The target was the manganese transport regulator from Bacillales: MKHVIPISSKRYILEIYLLQEAHGHATISGIAKVLRVTVSAASKMAGKLKTDGYIHFQPYGTVTLTKAGLEIAKKLFQDHQVLMEFYQIIGVEEKLIKKKVREVEMHIGTEVVFKIKSFIENHKKNA

The starting binder was an antibody Fv: VH: QVQLVQSGAEVKKPGASVKVSCKASGYTFDFVSINWMRQAPGQGLEWMGWIYAYTDDTKYADKFQGRVTFTLDTSISTAYMELSRLRSDDTAVYYCARLNFGDGGPLAYWGQGTLVTVSS VL: DVVMTQSPLSLPVTLGQPASISCRSSQSLVNSGGNSRLHWYLQKPGQSPQLLIYKVSNRYSGVPDRFSGSGSGTDFTLKISRVEAEDVGVYYCMQSIEGTSTFGQGTKLEIK

Computed backbone of the complex, before any changes:
């Protein structure tokens, strides 16, 4: 039976990836800051993600993605980029795009994002 | 296609400050980690630090700590580098660059550079 | 700080011949996730630097396959199998591990 990855875990995995890409690693304090949660809450979730096989994590150390975590993160990141571009094309105000994408990106589903990507590609051909 | 366009050349006197802007454009503007580098005439590239949009976190190379400030205005997709208490050896071309996320964080997109000349 | 040391600093090469540039770091560039964050850039005369190779061996989009990167740990190499006139410029390695970045001193490649 496949394990369903909780939305909260997906959010953490994506944010850890962004920090890792930007800075080479993530810290619990950096994760807590980005997600606007307590350090205690971030530490608890990191423990869960480590147990689930998505991150390497040691107390007082850095947080990095495993191969499994990285594959999930790259997919989420690709979906995020598609949604960002889509909202820009349909005329959402620039200052709101990130907020609106973050509100839907973990719920919308890969099939829908794939269709949106096809729409974007056709739009660019006709522009 | 991501482009970084920097402000024009500046001439400053010792002791002054300079503020260089770096405006990003393109469909993929998000998750900005803007890095700043400089290159003195005839010299190599020197990393000055970065700013990360989502946390407003900054990292400054030790050499510049206390003299440099990075800021962002995400509403206009523009990063700023301000260097204070300028000296003649701050004469350099200043570059902004951003990471290409998904490729392991290389500096894939570079601005055209801004010459700052510090002379009396 | 991680110190990056390039050799040679000056590299005259005959057109069509191979070239090799070495880059050494003062500490391992492998992070806890197993990634080596070592990148290569070319700065052509009068231009901004451009990315050639990222994460040791991956060619960036549009980079000819005559460029290749290799190495691990602290020792890295950029190779050009057959130098062309357009390859003239200064080559930099850069590390981006652990929240800071450092460039090597640069290797100036010239056609002799």
């Amino acid at each position: 039976m496949k394990h369903v990855i909780p939305i909260s875990s997906k959010r953490y995995i994506l944010e850890i990836y962004l920090l890792q890409e930007a800075h080479g690693h993530a810290t619990i304090s950096g994760i807590a800051k980005v997600l606007r949660v307590t350090v205690s809450a971030a530490s608890k979730m990191a423990g869960k993600l480590k147990t689930d096989g998505y991150i390497h994590f040691q107390p007082y150390g850095t947080v990095t993605l495993t191969k499994a975590g990285l594959e999930i993160a790259k997919k989420l990141f690709q979906d995020h980029q598609v949604l960002m571009e889509f909202y820009q094309i349909i005329g959402v105000e620039e200052k709101l795009i990130k907020k609106k994408v973050r509100e839907v990106e973990m719920h919308i589903g890969t099939e829908v994002v794939f269709k949106i990507k096809s729409f974007i590609e056709n739009h660019k051909k006709n522009a | 296609q991501v482009q970084l366009v920097q402000s024009g050349a500046e001439v400053k006197k010792p002791g002054a400050s300079v503020k260089v802007s770096c405006k990003a454009s393109g469909y993929t503007f998000d998750f900005v980690s803007i890095n700043w580098m400089r290159q003195a005439p005839g010299q190599g590239l020197e990393w000055m630090g970065w700013i990360y949009a989502y946390t407003d976190d900054t990292k400054y190379a030790d050499k510049f700590q206390g003299r440099v400030t990075f800021t962002l205005d995400t509403s206009i997709s523009t990063a700023y580098m301000e260097l204070s208490r300028l000296r003649s050896d701050d004469t350099a071309v200043y570059y902004c660059a951003r990471l290409n996320f998904g490729d392991g964080g290389p500096l894939a997109y570079w601005g055209q550079g801004t010459l700052v000349t510090v002379s009396s | 700080d991680v110190v990056m040391t390039q050799s040679p600093l000056s590299l005259p090469v005959t057109l069509g011949q191979p070239a090799s540039i070495s880059c050494r770091s003062s500490q391992s560039l492998v992070n806890s996730g197993g990634n080596s964050r070592l990148h290569w850039y070319l700065q052509k005369p009068g231009q901004s630097p451009q990315l050639l190779i990222y994460k040791v061996s991956n060619r960036y989009s549009g980079v000819p396959d005559r460029f290749s990167g290799s190495g691990s740990g602290t020792d890295f190499t950029l190779k050009i199998s057959r130098v062309e006139a357009e390859d003239v410029g200064v080559y930099y390695c850069m590390q981006s591990i652990e929240g800071t970045s450092t460039f090597g001193q640069g290797t100036k490649l010239e056609i002799k």

The site was largely helical. Heavy Phe31 and Phe101 covered the target's Leu18 and Phe77, heavy Trp50 and Tyr52 met His23, and the CDR-H3 backbone hydrogen-bonded to Glu21. Antibody residues are marked heavy or light, all others belong to the target, and numbering is sequential along each chain. All structures and outcomes here are predictions, untested by experiment.

Heavy p.Leu99Asp was predicted to bind far worse than the start. This CDR-H3 leucine had rested against Ala22, and the mutant could not be placed reliably. Burying a carboxylate beside a methyl group, near the acidic Glu21, was probably costly.

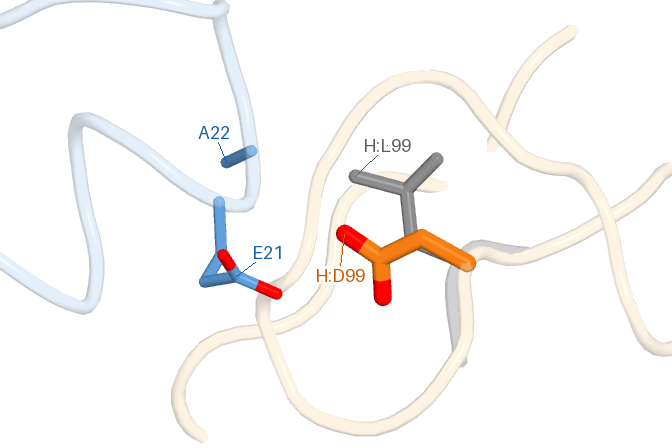
Heavy p.Leu99Asp overlaid on the starting pose, with the old side chain gray, the new one orange, and target Glu21 and Ala22 blue. Only one of the repeated predictions is pictured each time, with dashes for its possible hydrogen bonds; only those that persist from model to model count as bonds in the text.

With heavy p.Phe31Tyr, the modelled interface improved. The CDR-H1 ring kept its contacts with Leu18, Phe77 and His80 and added a hydrogen bond to His80, while heavy Asp30 lost its own bond to that histidine. A hydroxyl seemed to suit the polar edge of this greasy patch. This mutant became the parent, the design to build on and compare against.

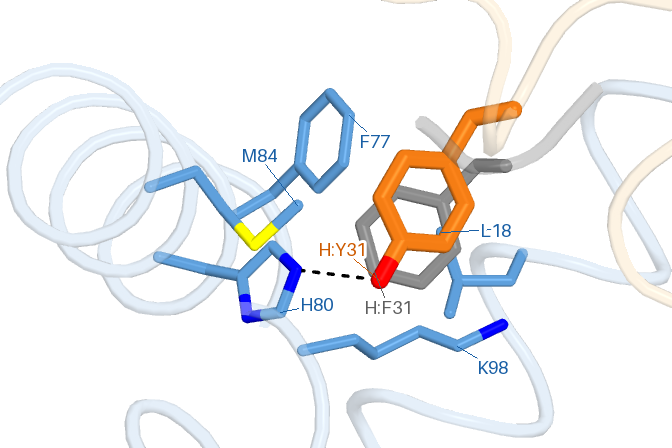
Heavy p.Phe31Tyr among target Leu18, Phe77 and His80.

Heavy p.Tyr54Lys/p.Leu99Met was less likely to bind, by the model. In the parent, heavy Tyr54 of CDR-H2 touched Leu18 and hydrogen-bonded to Glu15 and Arg102. Lysine formed a salt bridge with Glu15 but brought positive charge close to Arg102. Methionine contacted Glu21 instead of Ala22, and heavy Tyr31 lost its His80 bond and Phe77 contact. Either substitution could have been responsible.

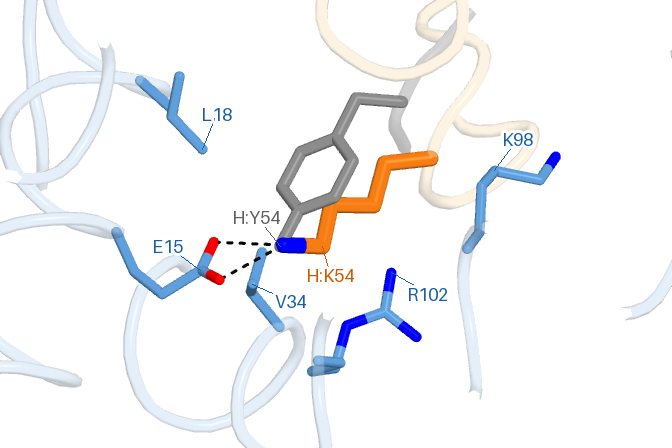
Heavy p.Tyr54Lys near target Glu15, Leu18, Val34 and Arg102.

Light p.Gly99Ala left predicted binding about the same, and the parent stayed. The CDR-L3 glycine had made a backbone hydrogen bond with His23, whereas alanine found no lasting contact, suggesting that the bond was dispensable.

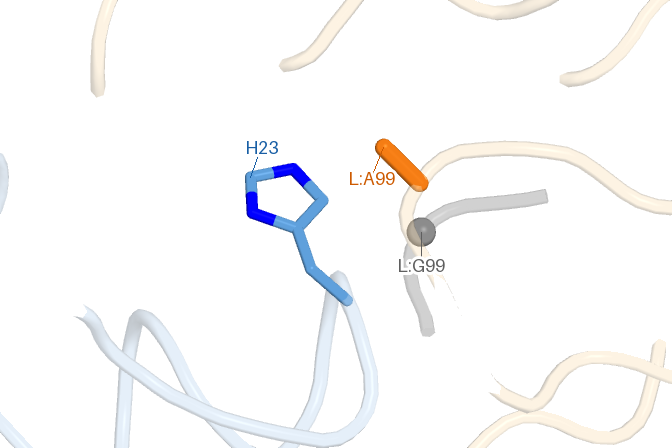
Light p.Gly99Ala beside target His23.

The modelled interface deteriorated sharply with heavy p.Asp30Gly/p.Tyr54Met, and no dependable arrangement emerged. Heavy Asp30 had only grazed Met84, but glycine may have loosened CDR-H1. Methionine, meanwhile, lacked the ring and hydroxyl that tyrosine had offered Glu15, Leu18 and Arg102. The two effects could not be separated.

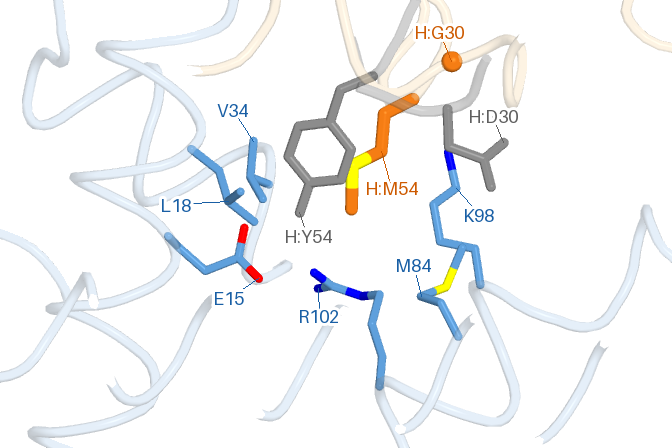
Heavy p.Asp30Gly/p.Tyr54Met with target Glu15, Leu18, Met84 and Arg102.

Heavy p.Asp30Trp was about as likely to bind as the parent, by the model, and was not kept. The indole reached Met84, Glu94 and Lys98, while elsewhere heavy Tyr52 lost contact with Leu18. Covering more surface brought no net benefit.

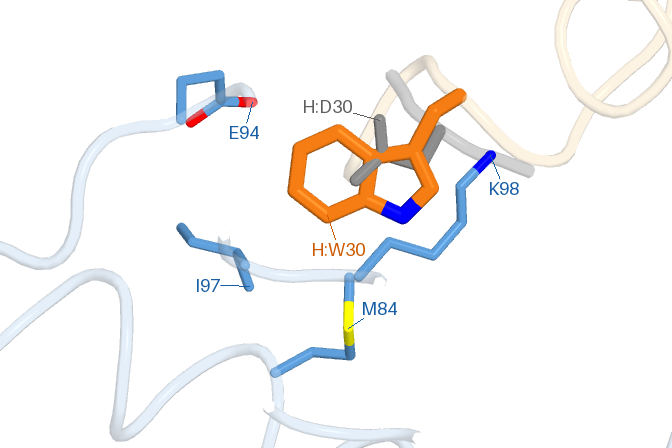
Heavy p.Asp30Trp near target Met84, Glu94 and Lys98.

Combining heavy p.Asp30Asn/light p.Asn31His gave a mutant predicted to bind worse. The new asparagine held no steady contact. In CDR-L1, histidine lay against Gln20 and Thr64, replacing faint contacts with Gly24 and Thr64, and heavy Tyr52 again left Leu18. Losing the aspartate's charge may have mattered, but neither substitution was tested alone.

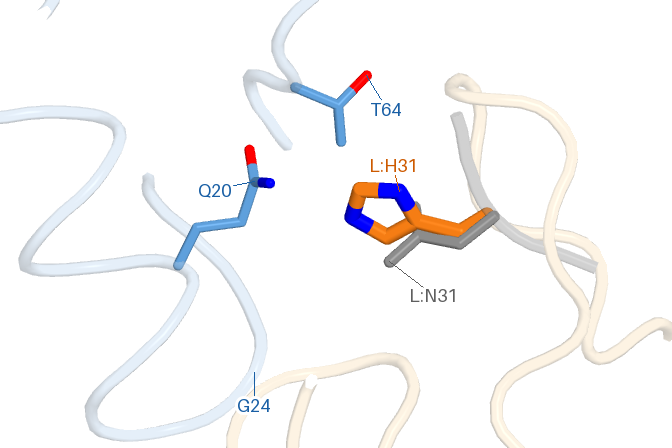
Light p.Asn31His with target Gln20, Gly24 and Thr64.

Heavy p.Tyr31Val/p.Gly104Asp was much less likely to bind, by the model, which found no convincing complex. Valine was probably too short to replace the ring against Leu18, Phe77 and His80. Heavy Gly104 had bonded to Glu21 through its backbone, so aspartate there risked repulsion. Either change might have sufficed.

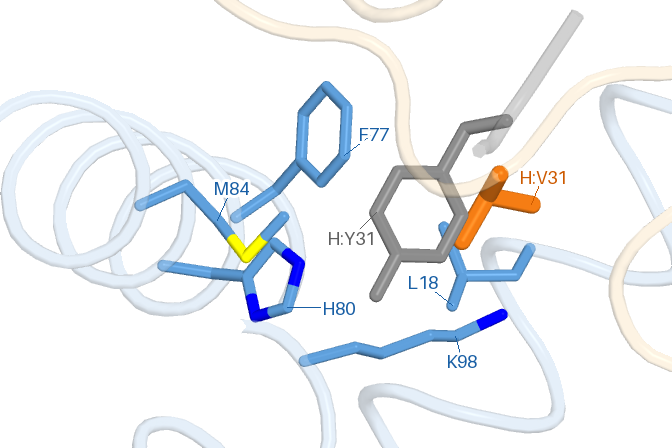
Heavy p.Tyr31Val among target Leu18, Phe77 and His80.

For heavy p.Tyr52Arg/light p.Arg37Val, predicted binding was far worse, and the antibody's placement was uncertain. Heavy Tyr52 had nestled against Leu18, Ala22 and His23 and bonded to the Leu18 backbone, while light Arg37 had formed a salt bridge with Glu21. Removing an aromatic contact and a charge pair together plausibly cost too much.

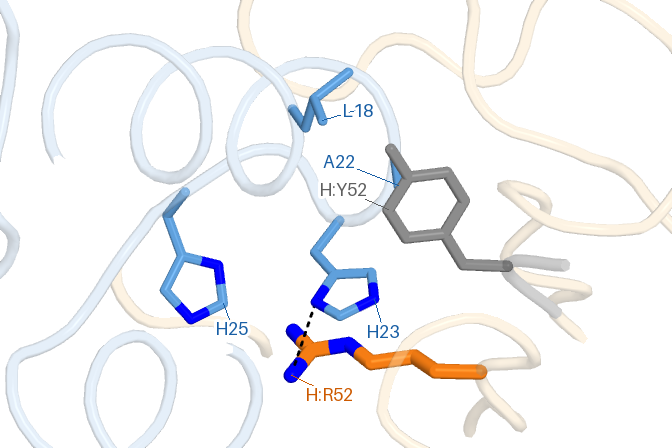
Heavy p.Tyr52Arg beside target Leu18, Ala22 and His23.

The modelled interface deteriorated with heavy p.Asp30Ser. Serine touched Lys98 in place of aspartate's glancing contact with Met84, and heavy Tyr52 lost Leu18. Tryptophan had shed the same charge and the same Leu18 contact without penalty, so those losses were an incomplete explanation; perhaps its broader packing had compensated.

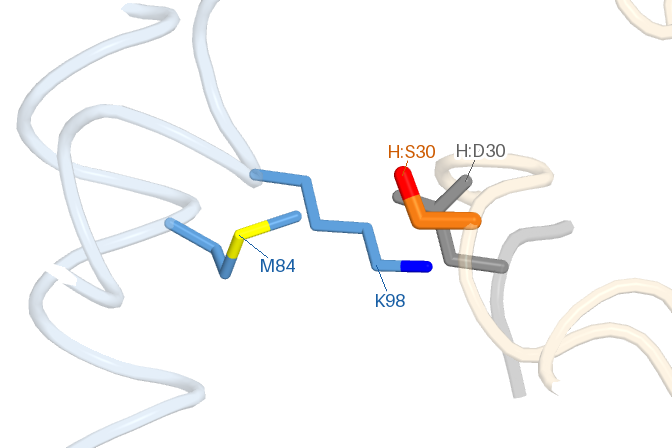
Heavy p.Asp30Ser near target Met84 and Lys98.

Heavy p.Ala53Trp/p.Leu99Pro was predicted to bind better and became the parent. Like the alanine before it, the CDR-H2 tryptophan made no stable contact, and proline only brushed Glu21 and Ala22. Elsewhere, heavy Ser33 gained hydrogen bonds to Ala22 and His23, and heavy Asp30 paired with Lys98, although heavy Tyr52 and Tyr54 lost their bonds to Leu18 and Glu15, respectively. One or both substitutions may have acted indirectly, by reshaping the loops.

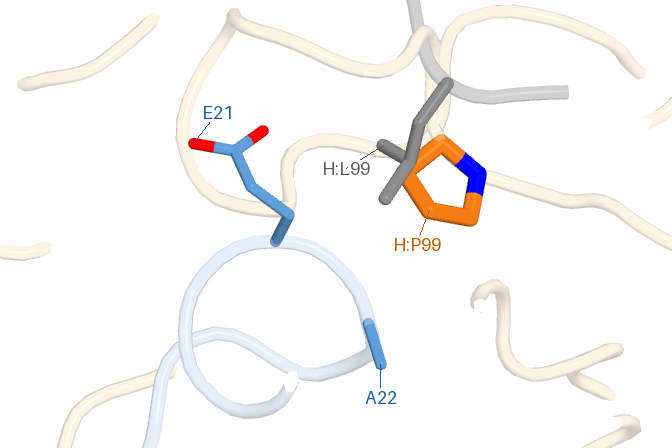
Heavy p.Leu99Pro beside target Glu21 and Ala22.

With heavy p.Tyr52Leu/p.Asp103Asn, the modelled interface deteriorated badly, leaving no trustworthy pose. The tyrosine had lain across Leu19, Ala22 and His23, a surface that leucine may have covered poorly. Heavy Asp103 had bonded to Glu21 through its backbone, which asparagine could also do in principle, though an effect on loop shape remained possible.

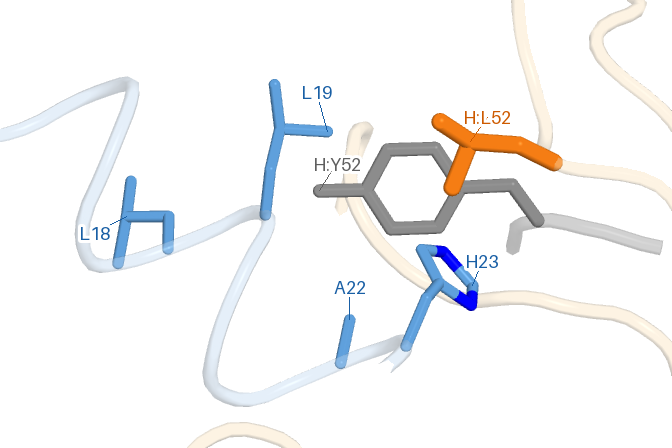
Heavy p.Tyr52Leu with target Leu19, Ala22 and His23.

Light p.Asn31Asp/p.Gly99Glu was more likely to bind, by the model, and both substitutions were carried forward. Aspartate kept the Thr64 contact and added Thr62. Where glycine had skimmed His23 and His25, glutamate leaned on His25 and hydrogen-bonded to Thr27. Heavy Trp53 gained a backbone bond to Lys98 as heavy Asp30 lost its salt bridge. Glutamate's polar reach may have supplied what alanine could not, but its contribution was not isolated.

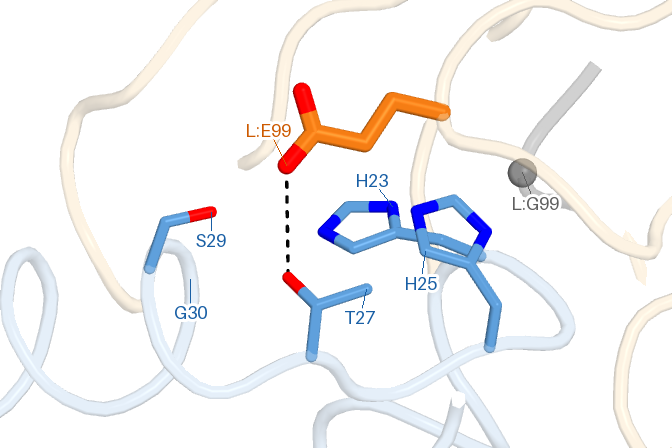
Light p.Gly99Glu near target His23, His25 and Thr27.

Heavy p.Gly102Asp/light p.Gly33Asn was predicted to bind far worse, with no credible docking arrangement. Both glycines had made backbone hydrogen bonds, the heavy one to Glu21 and the light one to Thr64. Side chains may have crowded these close approaches, and aspartate could also have repelled Glu21.

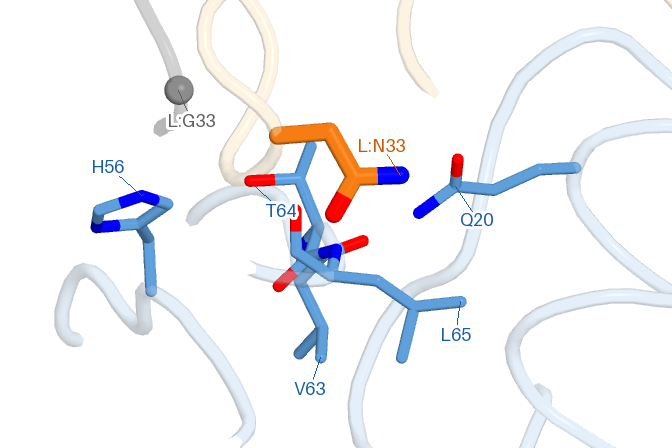
Light p.Gly33Asn overlaid on the parent's pose, with target Gln20, His56 and Thr64.

The best design overall carried heavy p.Phe31Tyr/p.Ala53Trp/p.Leu99Pro and light p.Asn31Asp/p.Gly99Glu. It was predicted to bind far better than the start, with moderate confidence in its modelled interface.

Its sequence was: VH: QVQLVQSGAEVKKPGASVKVSCKASGYTFDYVSINWMRQAPGQGLEWMGWIYWYTDDTKYADKFQGRVTFTLDTSISTAYMELSRLRSDDTAVYYCARPNFGDGGPLAYWGQGTLVTVSS VL: DVVMTQSPLSLPVTLGQPASISCRSSQSLVDSGGNSRLHWYLQKPGQSPQLLIYKVSNRYSGVPDRFSGSGSGTDFTLKISRVEAEDVGVYYCMQSIEETSTFGQGTKLEIK

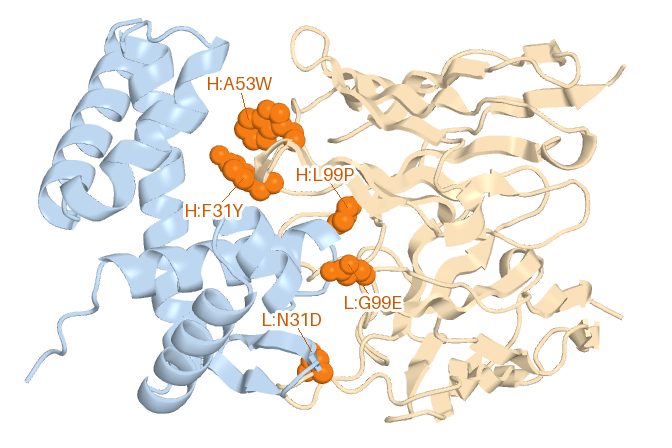
The final complex, with the target pale blue, the binder pale orange and side chains that differ from the start as orange spheres.

Against this target, the predictions favored an aromatic core: heavy Tyr31 and Phe101 over Leu18 and Phe77, with the tyrosine bonding to His80, heavy Trp50 and Tyr52 against His23, and heavy Tyr54 reaching Arg102. Beside it, the backbone of heavy Gly102, Asp103 and Gly104 held Glu21. Heavy Trp53 with Pro99 was favored as a pair, as were light Asp31 near Thr62 and Thr64 and light Glu99 near His25 and Thr27. Heavy Asp56 and Asp57 supplied acidic partners for Lys98 and Lys33.

The predictions argued against aspartate at heavy 99 and serine at heavy 30. On the less direct evidence of paired substitutions, they also favored keeping the rings at heavy 31, 52 and 54, retaining light Gly33 and Arg37, and avoiding acids in place of the heavy-chain glycines facing Glu21.